# Design review: a helical minibinder against a Methylobacterium phasin

The binder covered a long, largely nonpolar surface on a phasin domain-containing protein from Methylobacterium, running along one helix, around a short loop and onto the next helix. Two helices of the 76-residue minibinder met this surface. All structures and outcomes here were computed, not measured.

Target sequence: MTSQLFDKIPAFDKSGIDSVMKNVSLVARTNQTVGTEMADYTKQSFEHGTATMKKLAEAKTPQSAMEIQAEFMKASYERMVAQAKLVGGLYAELAKEIGKPLEGLTKIKLPATN

Starting binder: SPERERKRRAIIQLARNFERAFKARGAEIEREAEEDEEDGEEALQRYISKLAPLVAALFAAIGIVTLLWVELDNDN

In silico complex, binder last:
Amino acid sequence: MTSQLFDKIPAFDKSGIDSVMKNVSLVARTNQTVGTEMADYTKQSFEHGTATMKKLAEAKTPQSAMEIQAEFMKASYERMVAQAKLVGGLYAELAKEIGKPLEGLTKIKLPATN
Amino acid sequence: SPERERKRRAIIQLARNFERAFKARGAEIEREAEEDEEDGEEALQRYISKLAPLVAALFAAIGIVTLLWVELDNDN
């Protein structure tokens, strides 16, 4: 009964509804991919940290211990930058796909001067 | 030095404690996801939110151990 009522009160043009549904699906897929990548990053960071702890336990000179720490910090920084580029790229690609319908609206509003 | 060897064993045991805690939390998250029929996004968010602080604590512990290692050697 309520579904029949919704059929009789259309909220949007069919084309606009398709664009919104596509964008919602793209956002959901991107967030799922980002979540998977962040979970992998968490696991890799943990394994790197435990391996570094074991290296520190085996160190025999203060110079060796400081070198192990420096290598850990450098590798951790490089992994963090790589992860940020990966995630940022995923969201930048999402923004391009979402912006396509917005570009159509902007074109409608702006082309009168061009 | 017997003192240095005892502290080496303590550092290794600390690393094993972190590994055990990480695995236990991961297994609990997987059991909860199966029991509750959670979708994958909720399980991933729980995984990250519960395990990331443990990783942060491990990184902090690495820094502290390094400083203690250097101070211990200077005392010898």
């Amino acid at each position: 009964m309520t579904s029949q009522l919704f059929d009789k009160i259309p909220a949007f043009d069919k084309s606009g509804i398709d664009s919104v549904m596509k964008n919602v699906s793209l956002v959901a897929r991107t967030n799922q991919t980002v979540g998977t990548e962040m979970a992998d990053y968490t696991k890799q960071s943990f394994e790197h940290g435990t391996a570094t702890m074991k290296k520190l336990a085996e160190a025999k000179t203060p110079q060796s211990a400081m070198e192990i720490q420096a290598e850990f910090m450098k590798a951790s920084y490089e992994r963090m930058v790589a992860q940020a580029k990966l995630v940022g790229g995923l969201y930048a690609e999402l923004a391009k796909e979402i912006g396509k319908p917005l570009e159509g609206l902007t074109k409608i509003k702006l082309p009168a001067t061009n | 030095s017997p003192e240095r060897e005892r502290k080496r064993r303590a550092i290794i045991q600390l690393a094993r404690n972190f590994e055990r805690a990480f695995k236990a939390r991961g297994a609990e998250i997987e059991r909860e996801a199966e029991e509750d029929e959670e979708d994958g996004e909720e399980a991933l968010q729980r995984y990250i939110s519960k395990l990331a602080p443990l990783v942060a604590a491990l990184f902090a512990a690495i820094g502290i151990v390094t400083l203690l290692w250097v101070e211990l050697d200077n005392d010898n």

Each variant changed the binder and was compared with the incumbent, the best design up to that point.

## L44F

Leu44, on binder helix 2, lay against target Gly35 and Thr36. With phenylalanine there, predicted affinity fell. The variant could not be placed reliably, perhaps because a rigid ring fitted poorly so close to the target's backbone.

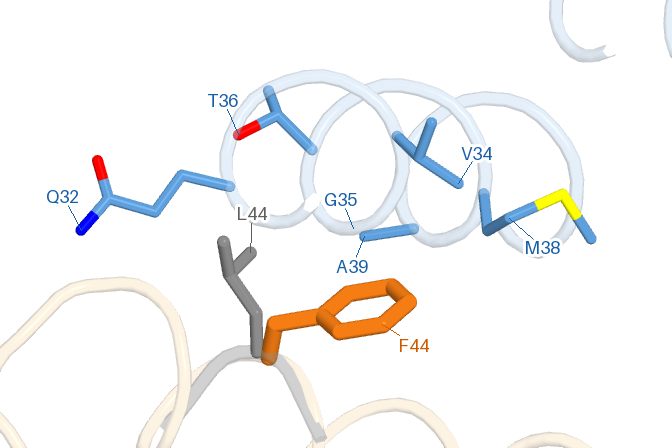
L44F beside target Gly35 and Thr36, with the old side chain gray, the new one orange and target residues blue. These views use one predicted model apiece and draw its polar contacts as dashes; some don't hold up in repeat predictions, and the text doesn't count them.

## D73V

Asp73, near the end of binder helix 2, touched target Pro62. Valine was computed to be unfavorable. No dependable pose emerged; a branched, nonpolar residue may have suited this helix end poorly.

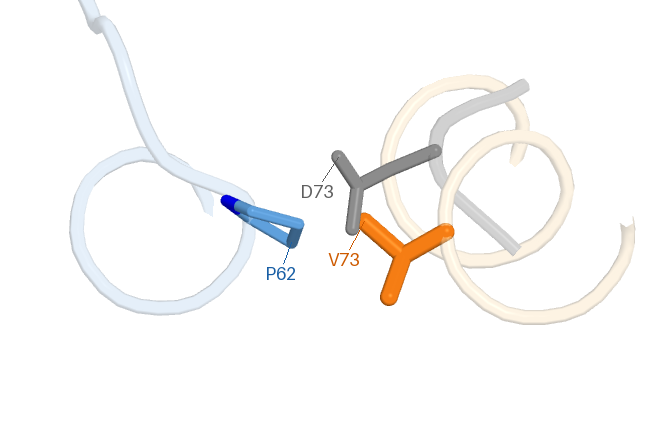
D73V beside target Pro62.

## A15I and E19W

On binder helix 1, Ala15 grazed target Thr50, Met53 and Lys54, while Glu19 met target Phe46 and Thr50 and formed a salt bridge with Lys54. Isoleucine and tryptophan together were predicted to impair binding. The pose became uncertain, possibly through crowding by either larger side chain.

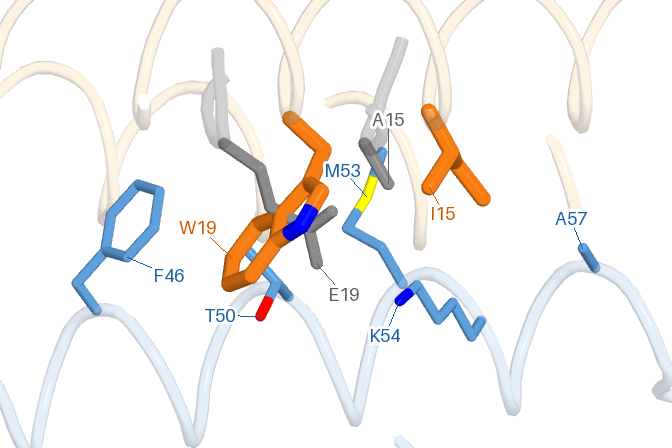
A15I and E19W laid onto the earlier pose, near target Phe46, Thr50, Met53 and Lys54.

## L58F and F59I

Midway along binder helix 2, Leu58 covered target Phe46, Gly49 and Thr50, and Phe59 met target Ser45 and Phe72. Computed binding went down when both were changed. No reliable complex resulted; the shallow hollow over the target's glycine may have been too small for a ring.

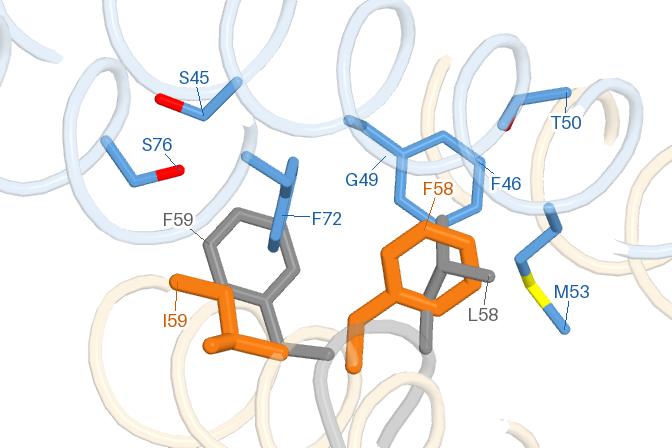
L58F and F59I among target Phe46, Gly49 and Phe72.

## F18Y and L58V

Binder Phe18 and Leu58 both leaned on target Phe46, the leucine also reaching Gly49 and Thr50. The variant was less likely to bind, by the model. Its placement was unresolved. Valine's shorter reach or tyrosine's added hydroxyl could have been responsible.

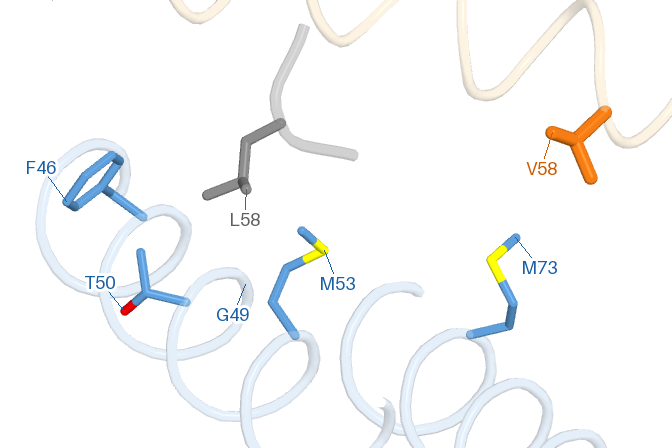
L58V laid onto the earlier pose, near target Phe46, Gly49 and Thr50.

## G63F

Gly63, within binder helix 2, scarcely reached target Gln69. Predicted affinity rose with phenylalanine, and this variant became the incumbent. The ring rested on Gln69, and binder Ala15 and Leu58 gained contact with target Met53, although binder Glu41 left target Gln32. Added packing, a steadier helix without glycine, or both probably helped.

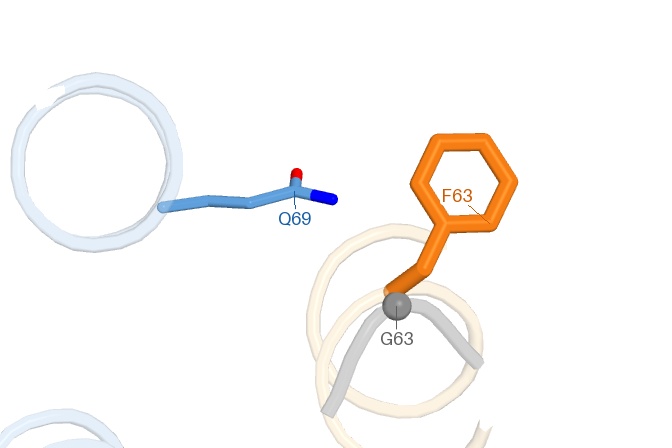
G63F beside target Gln69.

## L44K and I48L

Binder Leu44 sat on target Gly35 and Thr36, and Ile48, a turn along, on target Met38 and Ala39. The pair of changes was computed to be unfavorable. No trustworthy pose was found. A charge on this mostly nonpolar patch was a plausible cause, though I48L was never tested alone.

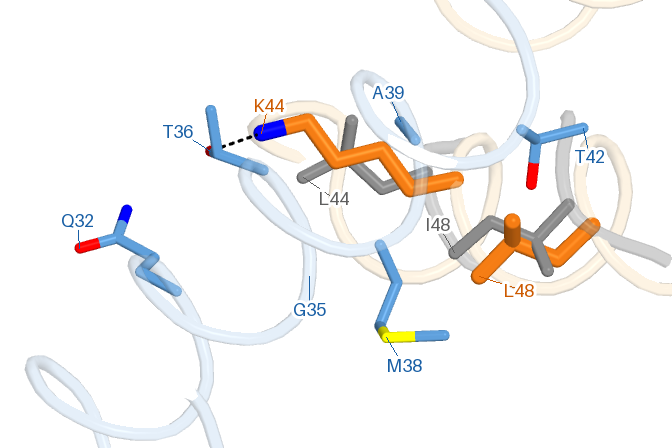
L44K and I48L facing target Gly35, Thr36, Met38 and Ala39.

## F22L and L51F

Phe22 on binder helix 1 contacted target Lys43 and Phe46, while Leu51 on helix 2 only brushed target Thr42. Computed binding went up sharply, and both changes were carried forward. Binder Phe51 now engaged target Thr42 and Phe46, Leu22 hardly reached Phe46, and binder Arg8 gained a hydrogen bond to the backbone of target Lys60. The smaller residue at 22 may have let helix 2 settle around target Phe46, but neither change was isolated.

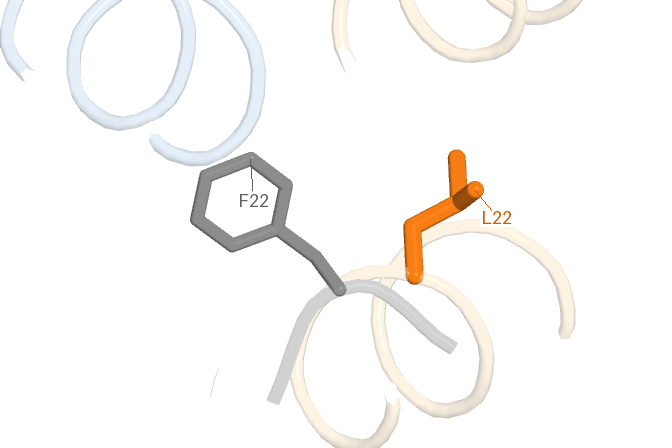
F22L with the old binder laid onto the new pose and no target residue close enough to be drawn.

## R8N and W69V

Both binder residues held the target's loop: Arg8 at Lys60, and Trp69 across Ala59, Thr61 and the adjoining Pro62 and Ala65. Predicted affinity fell steeply with asparagine and valine. The binder had no settled position, probably because the shorter side chains could not span this corner.

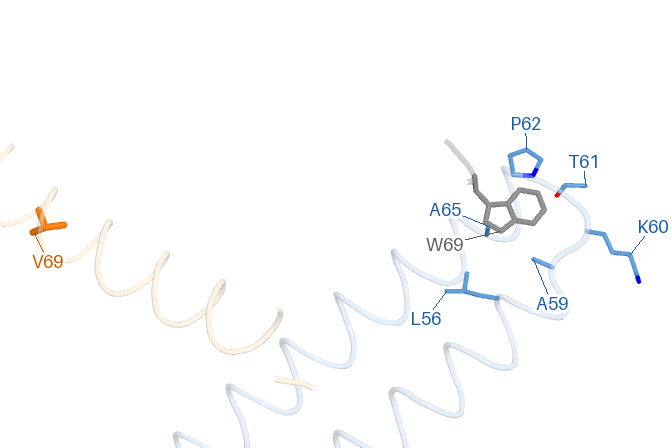
W69V laid onto the earlier pose, near target Ala59, Thr61, Pro62 and Ala65.

## F51D and L58H

Binder Phe51 lay on target Thr42 and Phe46, and Leu58 on target Phe46, Gly49 and Thr50. These changes were predicted to impair binding severely. Asp51 kept only target Thr42, His58 turned to target Phe72, and binder Arg8 lost target Lys60. Polar side chains were apparently poor partners for the ring of target Phe46, which both positions abandoned.

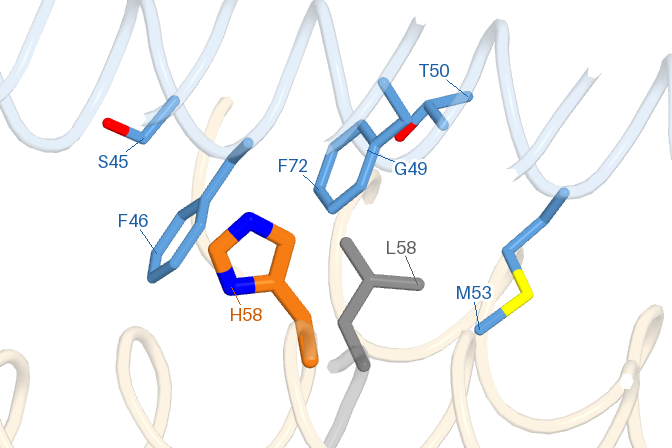
L58H among target Phe46, Gly49, Thr50 and Phe72.

## E19Y and L22Y

Binder Glu19 touched target Met53 and Lys54, and Leu22 skimmed target Phe46. With two tyrosines, the variant was far less likely to bind, by the model. It lacked a reliable pose, suggesting that this side of helix 1 had little room for more rings.

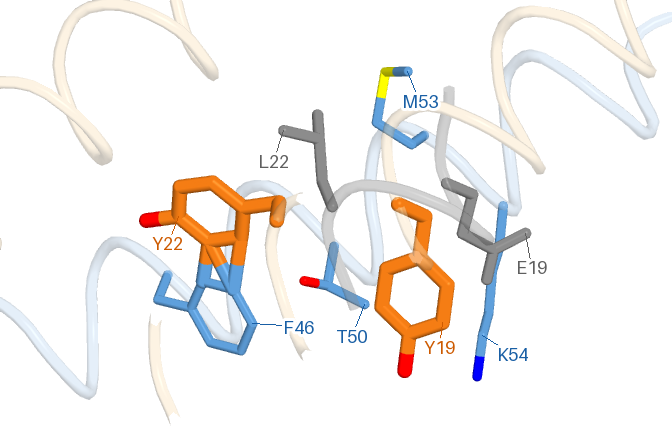
E19Y and L22Y near target Phe46, Met53 and Lys54.

## R16V

Arg16, on binder helix 1, made only glancing contact with target Ala57. Valine left predicted affinity about level, and the incumbent stayed. Val16 was equally peripheral, and contacts gained and lost elsewhere seemed to balance.

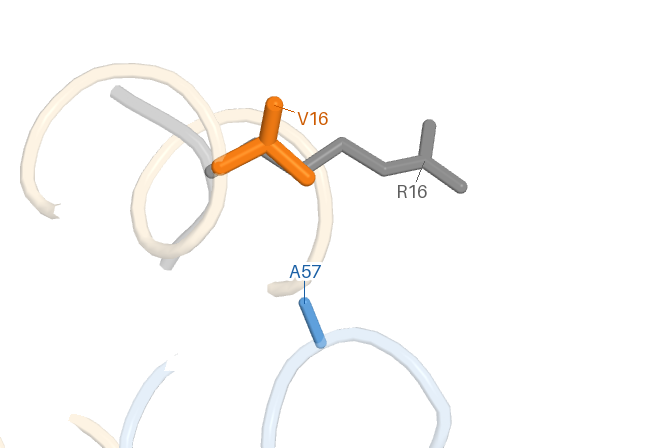
R16V beside target Ala57.

## A15E and E41R

Binder Ala15 rested against target Ala57, while Glu41 on helix 2 just reached target Asn31. The combination was computed to be strongly unfavorable. No convincing complex formed. Pressing a larger, charged group against the target's alanine seemed the likelier cause, since position 41 was marginal.

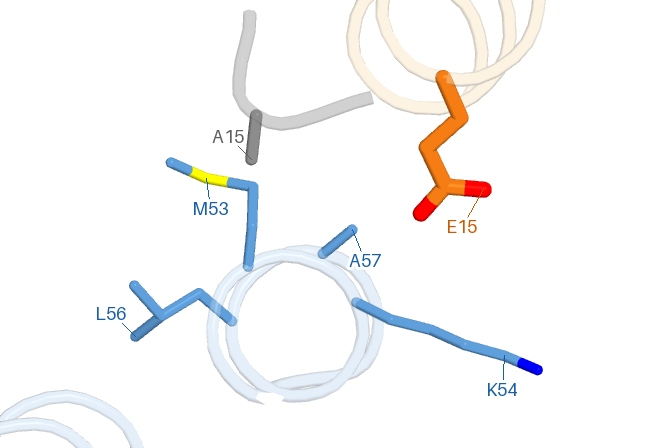
A15E laid onto the earlier pose, near target Met53, Leu56 and Ala57.

## F51L and F59I

On binder helix 2, Phe51 met target Thr42 and Phe46, and Phe59 met target Phe72 and Ser76. The changes were predicted to improve binding, giving a new incumbent. The restored Leu51 touched target Thr42, Lys43 and Phe46, and Ile59 kept target Phe72. Binder Val55 gained target Ser45, and binder Ala61 gained target Met53. Slimmer side chains may have seated the helix better. F59I had also appeared alongside L58F, so that earlier loss probably reflected its partner or the different background.

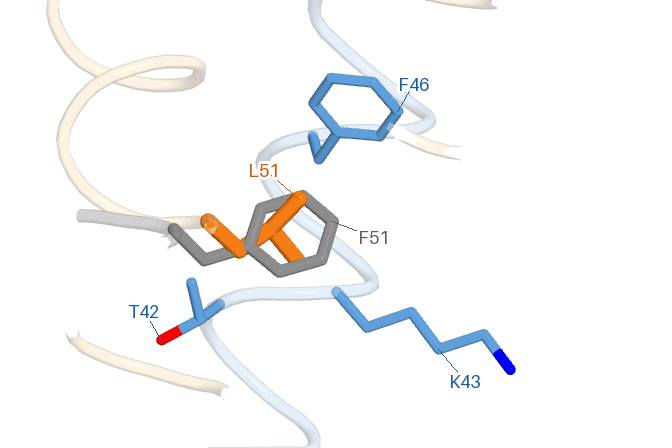
F51L beside target Thr42, Lys43 and Phe46.

## E19D and I59M

Binder Glu19 lay along target Thr50, Met53 and Lys54, and Ile59 against target Phe72. Computed binding went down a long way. With no dependable pose, contacts could not explain the loss, though aspartate's weak preference for helices may have contributed.

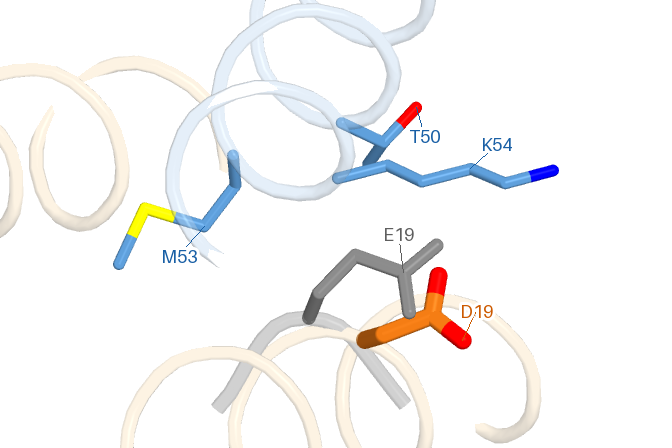
E19D laid onto the earlier pose, near target Thr50, Met53 and Lys54.

## A15L and V70L

Binder Ala15 faced target Ala57, and Val70, late in helix 2, faced target Met66. Predicted affinity fell with leucine at both. Each kept its partner and Leu15 added target Leu56, but binder Val65 lost that same residue and binder Glu19 lost target Thr50. The extra bulk may have displaced existing packing.

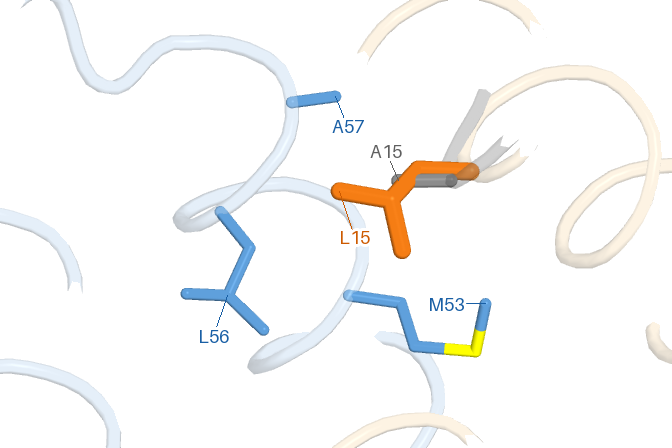
A15L near target Met53, Leu56 and Ala57.

## E19G and F63Y

Binder Glu19 contacted target Thr50, Met53 and Lys54, while Phe63 by now only grazed target Gln69. Computed binding was essentially unchanged, so neither change was kept. Gly19 retained just a trace of contact with target Met53, Tyr63 stayed marginal, and binder Thr66 gained a hydrogen bond to target Gln69. The glutamate thus appeared dispensable, unless the tyrosine offset its loss.

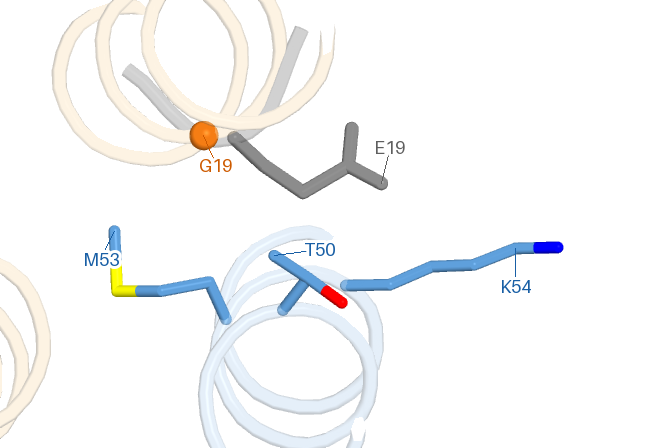
E19G near target Thr50, Met53 and Lys54.

## I59R

Binder Ile59 leaned on target Phe72. With arginine, the variant was about as likely to bind, by the model, and the incumbent stood. Arg59 still touched that ring, presumably through its hydrocarbon stem or a cation–π interaction.

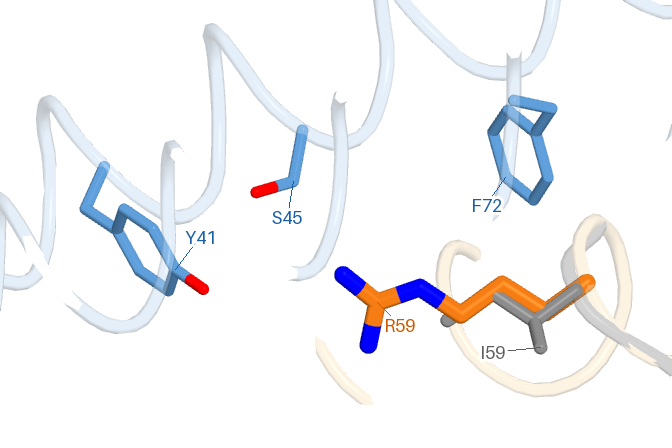
I59R near target Tyr41, Ser45 and Phe72.

## The resulting design: F22L, F59I and G63F

The best design overall came from the F51L and F59I variant. With position 51 back at leucine, it differed from the start by F22L, F59I and G63F. Its predicted binding was far better than the starting design's, and its interface was modelled with confidence.

Final binder: SPERERKRRAIIQLARNFERALKARGAEIEREAEEDEEDGEEALQRYISKLAPLVAALIAAIFIVTLLWVELDNDN

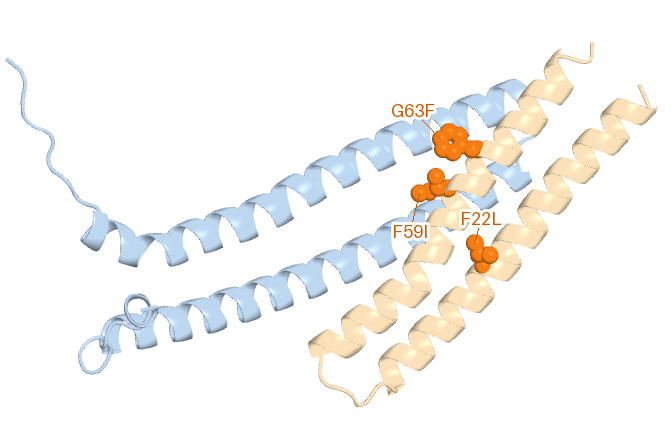
The whole final complex, with the target pale blue, the binder pale orange and the side chains that differ from the start as orange spheres.

## What this target wants from a binder

The predictions favored a long, mostly aliphatic stripe on binder helix 2. Leu44 and Ile48 covered the target from Gly35 to Ala39, binder Leu51, Leu54, Val55 and Leu58 surrounded target Phe46, and binder Ile62 and Val65 reached target Leu56. At the target's loop and the helix beyond it, they favored keeping the binder's long Arg8, broad Trp69 and polar Asp73.

Binder position 63 did better with an aromatic residue than with glycine, and leucine at 22 accompanied the largest computed gain. Binder position 59 accepted isoleucine or arginine against target Phe72, and position 16 tolerated valine.

The predictions disfavored phenylalanine at binder position 44 and valine at 73. They also disfavored every variant that enlarged Ala15, replaced Leu58, put a charge at 44 or 51, shortened Arg8 and Trp69, or placed an aromatic residue or aspartate at 19. Those variants all carried paired changes, so the warning attached to any single position is less certain.